Scientist: Our target is a putative Fis family transcriptional regulator from Shewanella. The site is a mostly helical surface with adjoining loops, and the binder is a nanobody, numbered sequentially rather than by an antibody scheme.

Target: MKKSDKKIEHNIREALTQVCETALENVEGFEWLTHRVHYGNVAGSIQITCVFGSSSELSSAKSAQHDEYLYQLIKLALSSIDIDIKDIKRHVSFECEDPYTKSKRTLCDVSDLA

Starting binder: QVQLVESGGGLVQTGGSLRLSCAASGRTFSIADMGWFRQAPGKEREFVSSIFLDVDLPFYANSVKGRFTISRDNAKNTVYLQMNSLKAEDTAVYYCAAAKKLTGFLSNPSNYDYWGQGTQVTVSS

Computed backbone of the complex, before any changes:
């Protein structure tokens, strides 16, 4: 990994850590986020996954426009480190913890509400 | 702990414009969301517009989208509602509202913790 890639990754981690802390305070049901990126094309390849505790909490958050809040929060955070995303919704996804397969991540958009 | 004071209401002709202001005072650092509701005589209070303050993200009721614009000053203590292309159906008392947290449906008045006294907007033909 080049020195410039290490600096970019450091800046991304710092910005997304502040997003995570803000989301934990303001968005009920939010638990954590992760990212992945290809350093040859940071703005084009970055993907952020926001994880909620349950499918019902994610559904409630969407009904309250908290998905829109998270999109904008992430967009502004990345912009502060000179990563400008045109269509943030293509770079952010939402998941929830699967209570029946806790060692694996699954999308919860159609999950059973156990 | 937070006081909201609306201003800028009045009488205007159809097609005209008004700008409402809502000044917040007190413990304003605790406010996450501010918005506008309106109530015509004999009707329930209805959502008009709101803004998530820390991300400057606005929302609008379908009946006002494209005609009304919510904004705020740099100090975060005042929000504005620019109302253009006014119609008779916009006649109402307009209330400023604020919430301590991002909670629930934006259109539900019970999700807002603080309310102003209201300002009358009358649109005549």
């Amino acid at each position: 990994m080049k020195k410039s890639d290490k600096k970019i990754e450091h800046n991304i981690r710092e910005a997304l850590t502040q997003v995570c802390e803000t989301a934990l305070e303001n968005v009920e049901g939010f638990e954590w986020l992760t990212h992945r990126v290809h350093y040859g094309n940071v703005a084009g390849s970055i993907q952020i996954t926001c994880v909620f505790g349950s499918s019902s909490e994610l559904s409630s958050a969407k009904s309250a426009q908290h998905d829109e809040y998270l999109y904008q929060l992430i967009k502004l955070a990345l912009s502060s480190i000179d990563i400008d995303i045109k269509d943030i919704k293509r770079h952010v996804s939402f998941e929830c913890e699967d209570p029946y397969t806790k060692s694996k991540r699954t999308l919860c958009d159609v999950s059973d509400l156990a | 702990q937070v006081q909201l004071v609306e201003s800028g209401g009045g009488l205007v002709q159809t097609g005209g414009s008004l700008r409402l202001s809502c000044a917040a005072s007190g413990r304003t650092f605790s406010i996450a969301d501010m918005g506008w509701f309106r109530q015509a005589p004999g009707k329930e209070r209805e959502f008009v517009s709101s803004i998530f303050l820390d991300v400057d993200l606005p929302f609008y009721a379908n009946s006002v989208k494209g005609r009304f614009t919510i904004s705020r000053d740099n100090a975060k203590n005042t929000v504005y509602l620019q109302m253009n292309s006014l119609k008779a159906e916009d006649t109402a008392v307009y209330y400023c509202a604020a919430a301590k947290k991002l909670t629930g449906f934006l259109s539900n008045p019970s999700n807002y913790d603080y309310w102003g006294q209201g300002t009358q907007v009358t649109v005549s033909s």

How do they meet?

Colleague: All structures here, and all verdicts on binding, are computed rather than measured. The binder's CDR2 loop lies along the target helix bearing Y69, while CDR3 reaches target S63, Q65, H66 and Y69. Each mutant is compared with the reference, the best design so far.

Scientist: What does L57I in CDR2 do?

Colleague: It gives a poorer predicted binder. Isoleucine keeps leucine's contact with target E68 and adds Q72, while new contacts form elsewhere with target E25 and N26. These gains don't explain the decline.

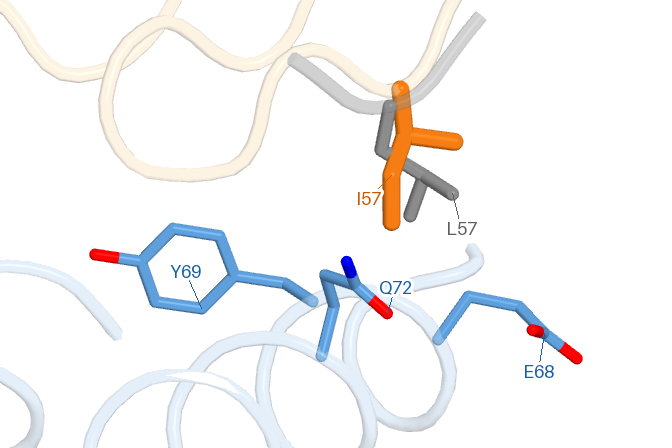
L57I beside target E68, Y69 and Q72, with the old side chain gray, the new one orange and target residues blue. Dashes in these pictures mark polar contacts in a single prediction; only those that persist from model to model count as bonds in the text.

Scientist: And F52H, P58T and L102A together?

Colleague: That mutant is a far poorer predicted binder, with no reliable placement. Binder F52 and L102 both touch target Y69 in the reference, whereas P58 has no steady contact. Less hydrophobic cover for that ring is a plausible cause.

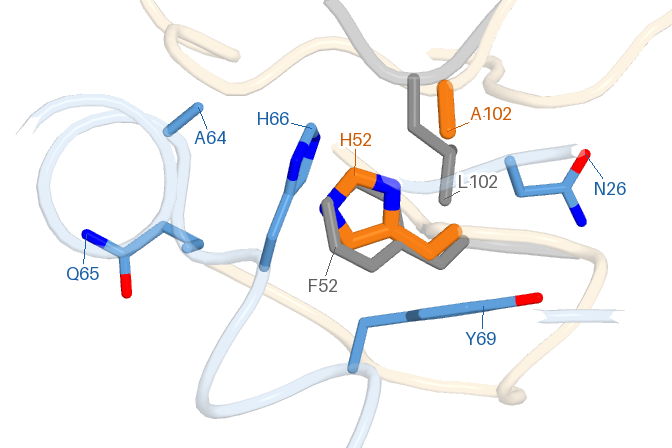
L102A and F52H overlaid on the reference pose, near target Q65, H66 and Y69.

Scientist: What about V55L alone?

Colleague: Far poorer as a predicted binder. Valine nestles among target Y69, Q72, L73 and L76, but with leucine the docking becomes uncertain. This patch of helix may lack room for a longer side chain.

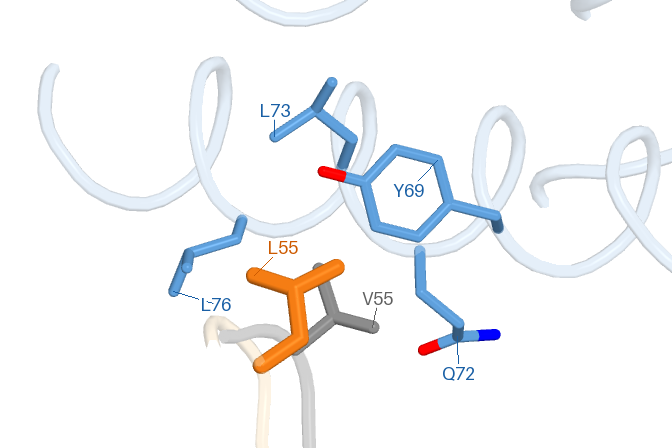
V55L with target Y69, Q72, L73 and L76.

Scientist: How does L106M in CDR3 fare?

Colleague: It is a better predicted binder and becomes the reference. Both side chains rest against target Q65. Flexible methionine may fit more comfortably, though the contact is unchanged.

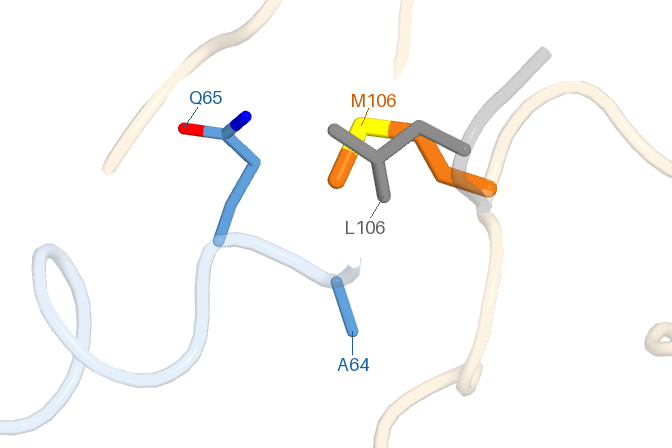
L106M beside target A64 and Q65.

Scientist: What about F59E with F105L?

Colleague: The pair makes a far poorer predicted binder, lacking a convincing pose. In the reference, binder F59 meets target Q65 and binder F105 grazes target S63. Trading a ring for a charge may be costly, but neither edit is isolated.

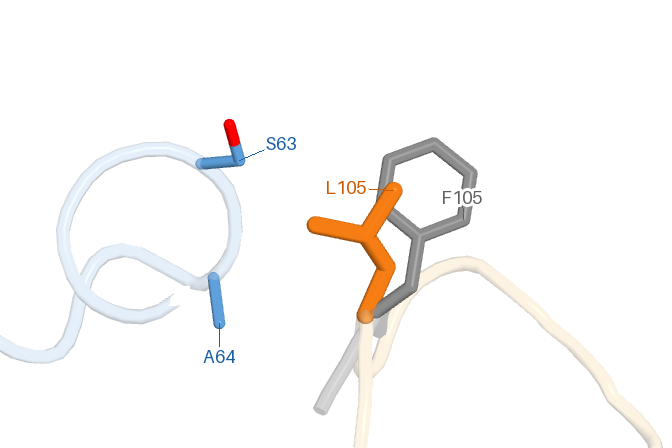
F105L overlaid on the reference pose, near target S63 and A64.

Scientist: And D54Y with V55Q?

Colleague: Also a far poorer predicted binder, and its placement is uncertain. The edits remove the aspartate that hydrogen-bonds to target Y69 and put a longer, polar side chain in valine's largely hydrophobic patch. Either could hurt.

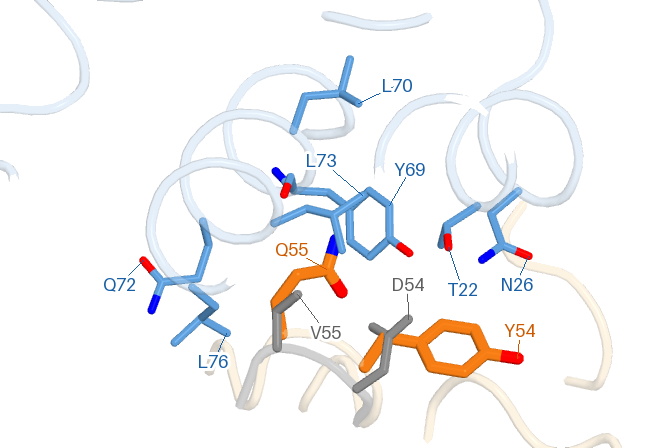
V55Q and D54Y overlaid on the reference pose, near target N26, Y69, L73 and L76.

Scientist: What happens with N108D in CDR3?

Colleague: It yields a better predicted binder and is kept. Neither residue steadily touches the target, yet binder A32 and K101 now meet target N26, and binder D54 hydrogen-bonds to it. The new charge may act indirectly, perhaps by shifting the loop.

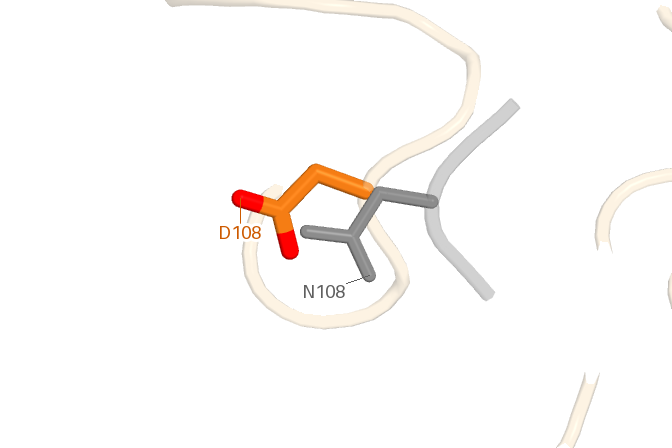
N108D, with no target residue close enough to draw.

Scientist: How about F52I, F105A and M106L?

Colleague: This is a far poorer predicted binder. Binder I52 still touches target Y69, but positions 105 and 106 give up target S63 and Q65 and only brush A64. The newly gained contacts with target N26 also go, and a contact between binder F59 and target E68 apparently cannot compensate.

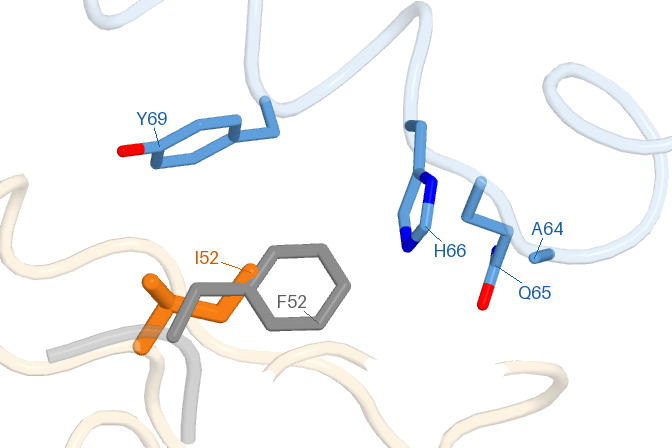
F52I with target A64, Q65, H66 and Y69.

Scientist: And F52D, L102V and T103S?

Colleague: A far poorer predicted binder, with no trustworthy pose. In the current reference, binder L102 lies against target V27, H66 and Y69 and forms backbone hydrogen bonds with N26 and E28, while binder T103 touches target E28. All three edits shrink side chains, and one puts charge beside target Y69, probably undermining the packing.

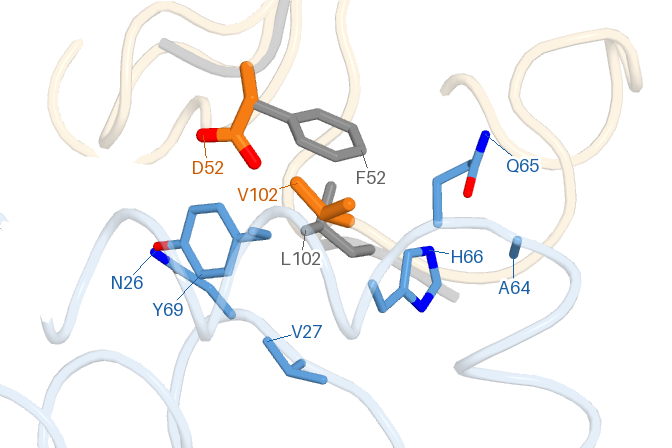
L102V and F52D overlaid on the reference pose, near target V27, H66 and Y69.

Scientist: What does L102Y do by itself?

Colleague: It makes a far poorer predicted binder that cannot be placed reliably. The space leucine fills between target V27, H66 and Y69 seems unsuited to a bulky ring with a polar tip.

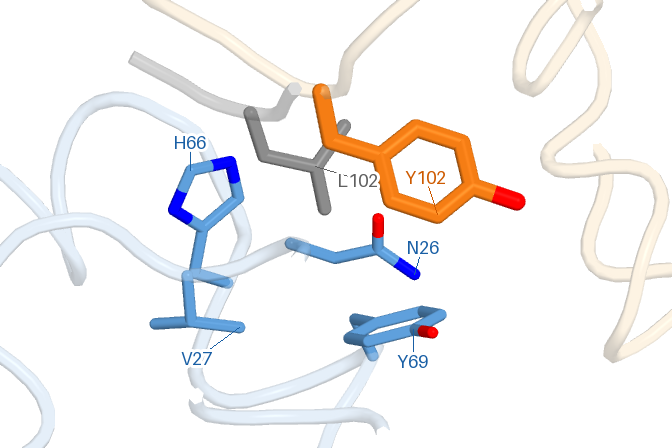
L102Y with target N26, V27, H66 and Y69.

Scientist: What about A32I, D54L and L102H?

Colleague: Together they give a far poorer predicted binder, its pose unresolved. Isoleucine adds bulk where CDR1 meets target N26, leucine cannot make aspartate's hydrogen bonds to target N26 and Y69, and histidine brings polarity into binder L102's niche. Their effects can't be separated.

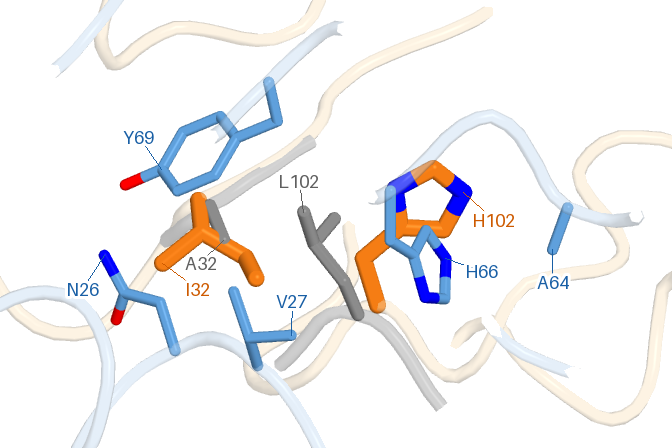
L102H and A32I overlaid on the reference pose, near target N26, V27, H66 and Y69.

Scientist: And D54S with V55H?

Colleague: The result is a far poorer predicted binder without a dependable pose. Serine may not reach aspartate's partners, and histidine, like leucine and glutamine, may be too large for valine's place beside target L73 and L76.

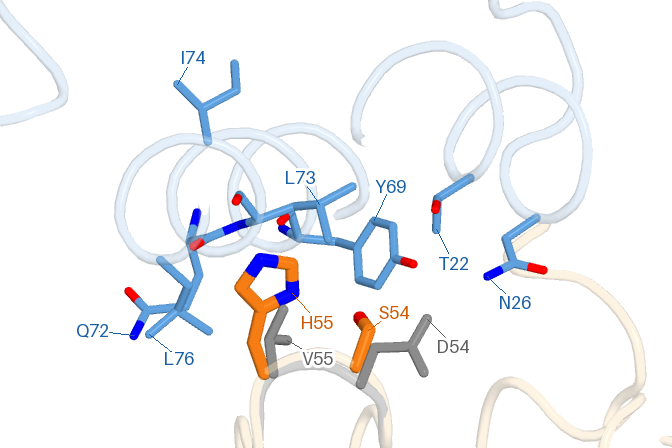
V55H and D54S overlaid on the reference pose, near target N26, Y69, L73 and L76.

Scientist: How do D54M, P58T and F105A fare?

Colleague: They produce a better predicted binder, and all three carry forward. Methionine gives up the hydrogen bonds to target N26 and Y69 but still lies against Y69. Binder T58 makes no steady contact, and A105 only grazes target A64. Meanwhile, binder F52 gains target Q65 and binder L57 gains target Q72. No single edit earns the credit, but those hydrogen bonds and the ring at binder position 105 look dispensable here.

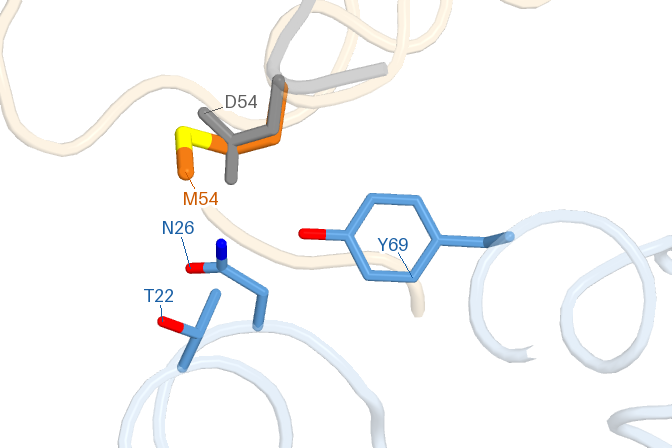
D54M with target T22, N26 and Y69.

Scientist: What about F52I with M54D?

Colleague: That is a far poorer predicted binder. Aspartate recovers its hydrogen bond to target Y69, but isoleucine misses target Q65, and contacts elsewhere with target E25, N26 and Q72 drop away. Both mutants containing F52I fare badly, suggesting the ring matters.

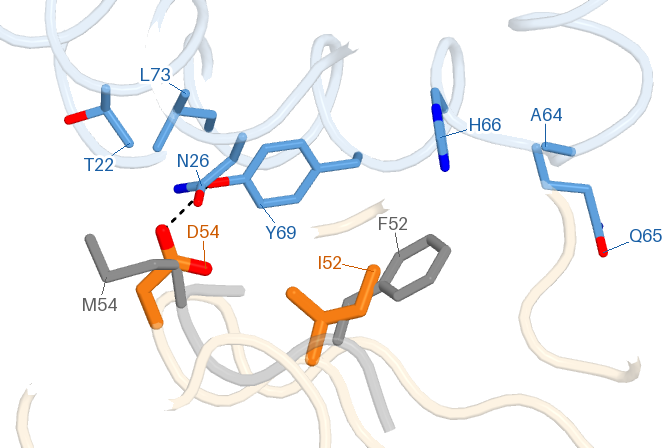
M54D and F52I with target N26, Q65 and Y69.

Scientist: And G104A in CDR3?

Colleague: It makes a far poorer predicted binder. Glycine's backbone hydrogen-bonds to target H66, whereas alanine merely skims A64 and H66. Binder T103 picks up a backbone bond to target H66, but binder M54 and L57 lose target Y69 and Q72, respectively. The loop may need glycine's small size or backbone freedom.

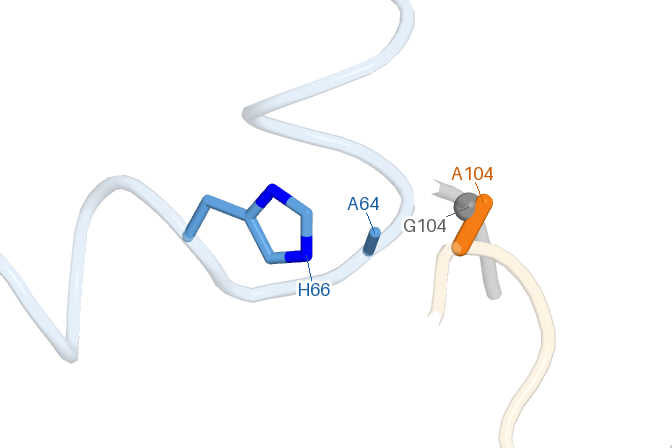
G104A beside target A64 and H66.

Scientist: What comes of F52Y with L57V?

Colleague: A better predicted binder, which becomes the reference. Tyrosine keeps a ring against target Y69 and adds hydrogen bonds to the backbone of target A64 and Q65. Valine retains target Q72 but not E68, while binder M54 leaves target Y69 and binder M106 leaves target Q65. The new hydroxyl is an appealing explanation, though valine may contribute.

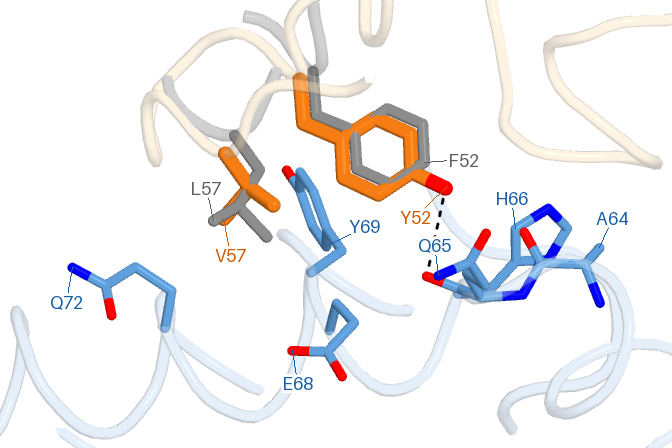
F52Y and L57V with target A64, Q65, E68, Y69 and Q72.

Scientist: And Y52I, M54D and K101R?

Colleague: This mutant is a far poorer predicted binder, with uncertain docking. Isoleucine lacks tyrosine's ring and hydroxyl, and aspartate replaces a methionine now touching target T22. Binder K101 lies along target N26, V27 and E28, forming a salt bridge with E28. Arginine keeps the charge but changes the shape, and its own effect is unknown.

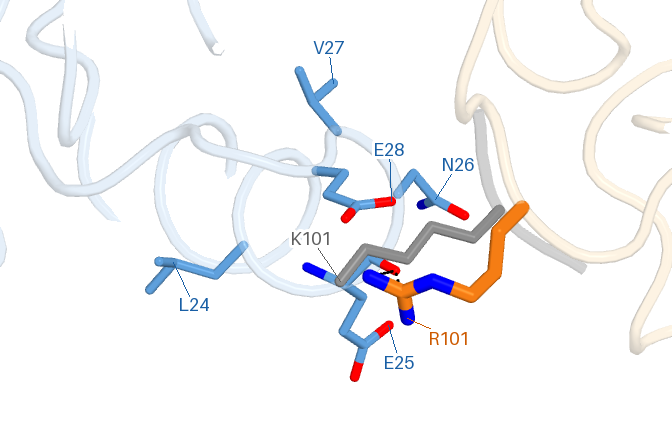
K101R with target N26, V27 and E28.

Scientist: Which design is best overall?

Colleague: The one carrying F52Y, D54M, L57V, P58T, F105A, L106M and N108D. It is a far better predicted binder than the start, with a confidently modelled interface.

Its sequence: QVQLVESGGGLVQTGGSLRLSCAASGRTFSIADMGWFRQAPGKEREFVSSIYLMVDVTFYANSVKGRFTISRDNAKNTVYLQMNSLKAEDTAVYYCAAAKKLTGAMSDPSNYDYWGQGTQVTVSS

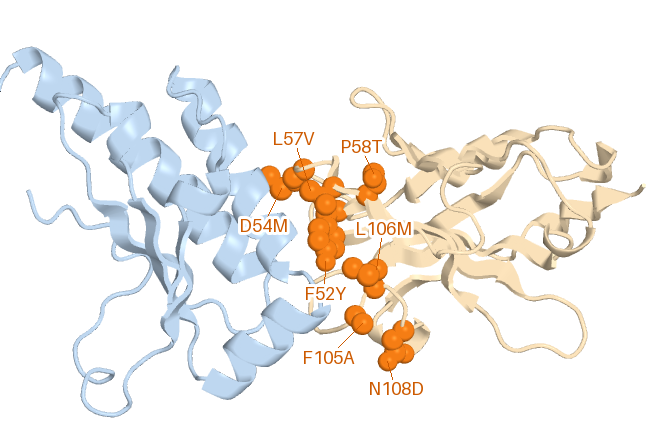
The whole final complex, with the target pale blue, the binder pale orange and side chains that differ from the start as orange spheres.

Scientist: So what does this target want from a binder?

Colleague: The predictions favor surrounding target Y69 with a compact valine at binder position 55, leucine at 102 and an aromatic ring at 52, where tyrosine can also bond to the target's backbone. In CDR3, the favored design uses glycine at 104 to approach target H66, lysine at 101 to pair with target E28, and the backbone of 102 to bond with target N26 and E28.

Methionine at binder position 106 and aspartate at 108 each help, while the edits at 54, 57, 58 and 105 are supported only in combination. The changes to avoid are enlarging binder V55 or G104, swapping L102 for a bulky ring and, on evidence from combined edits, shrinking L102, putting a negative charge at 59 or losing the six-membered ring at 52.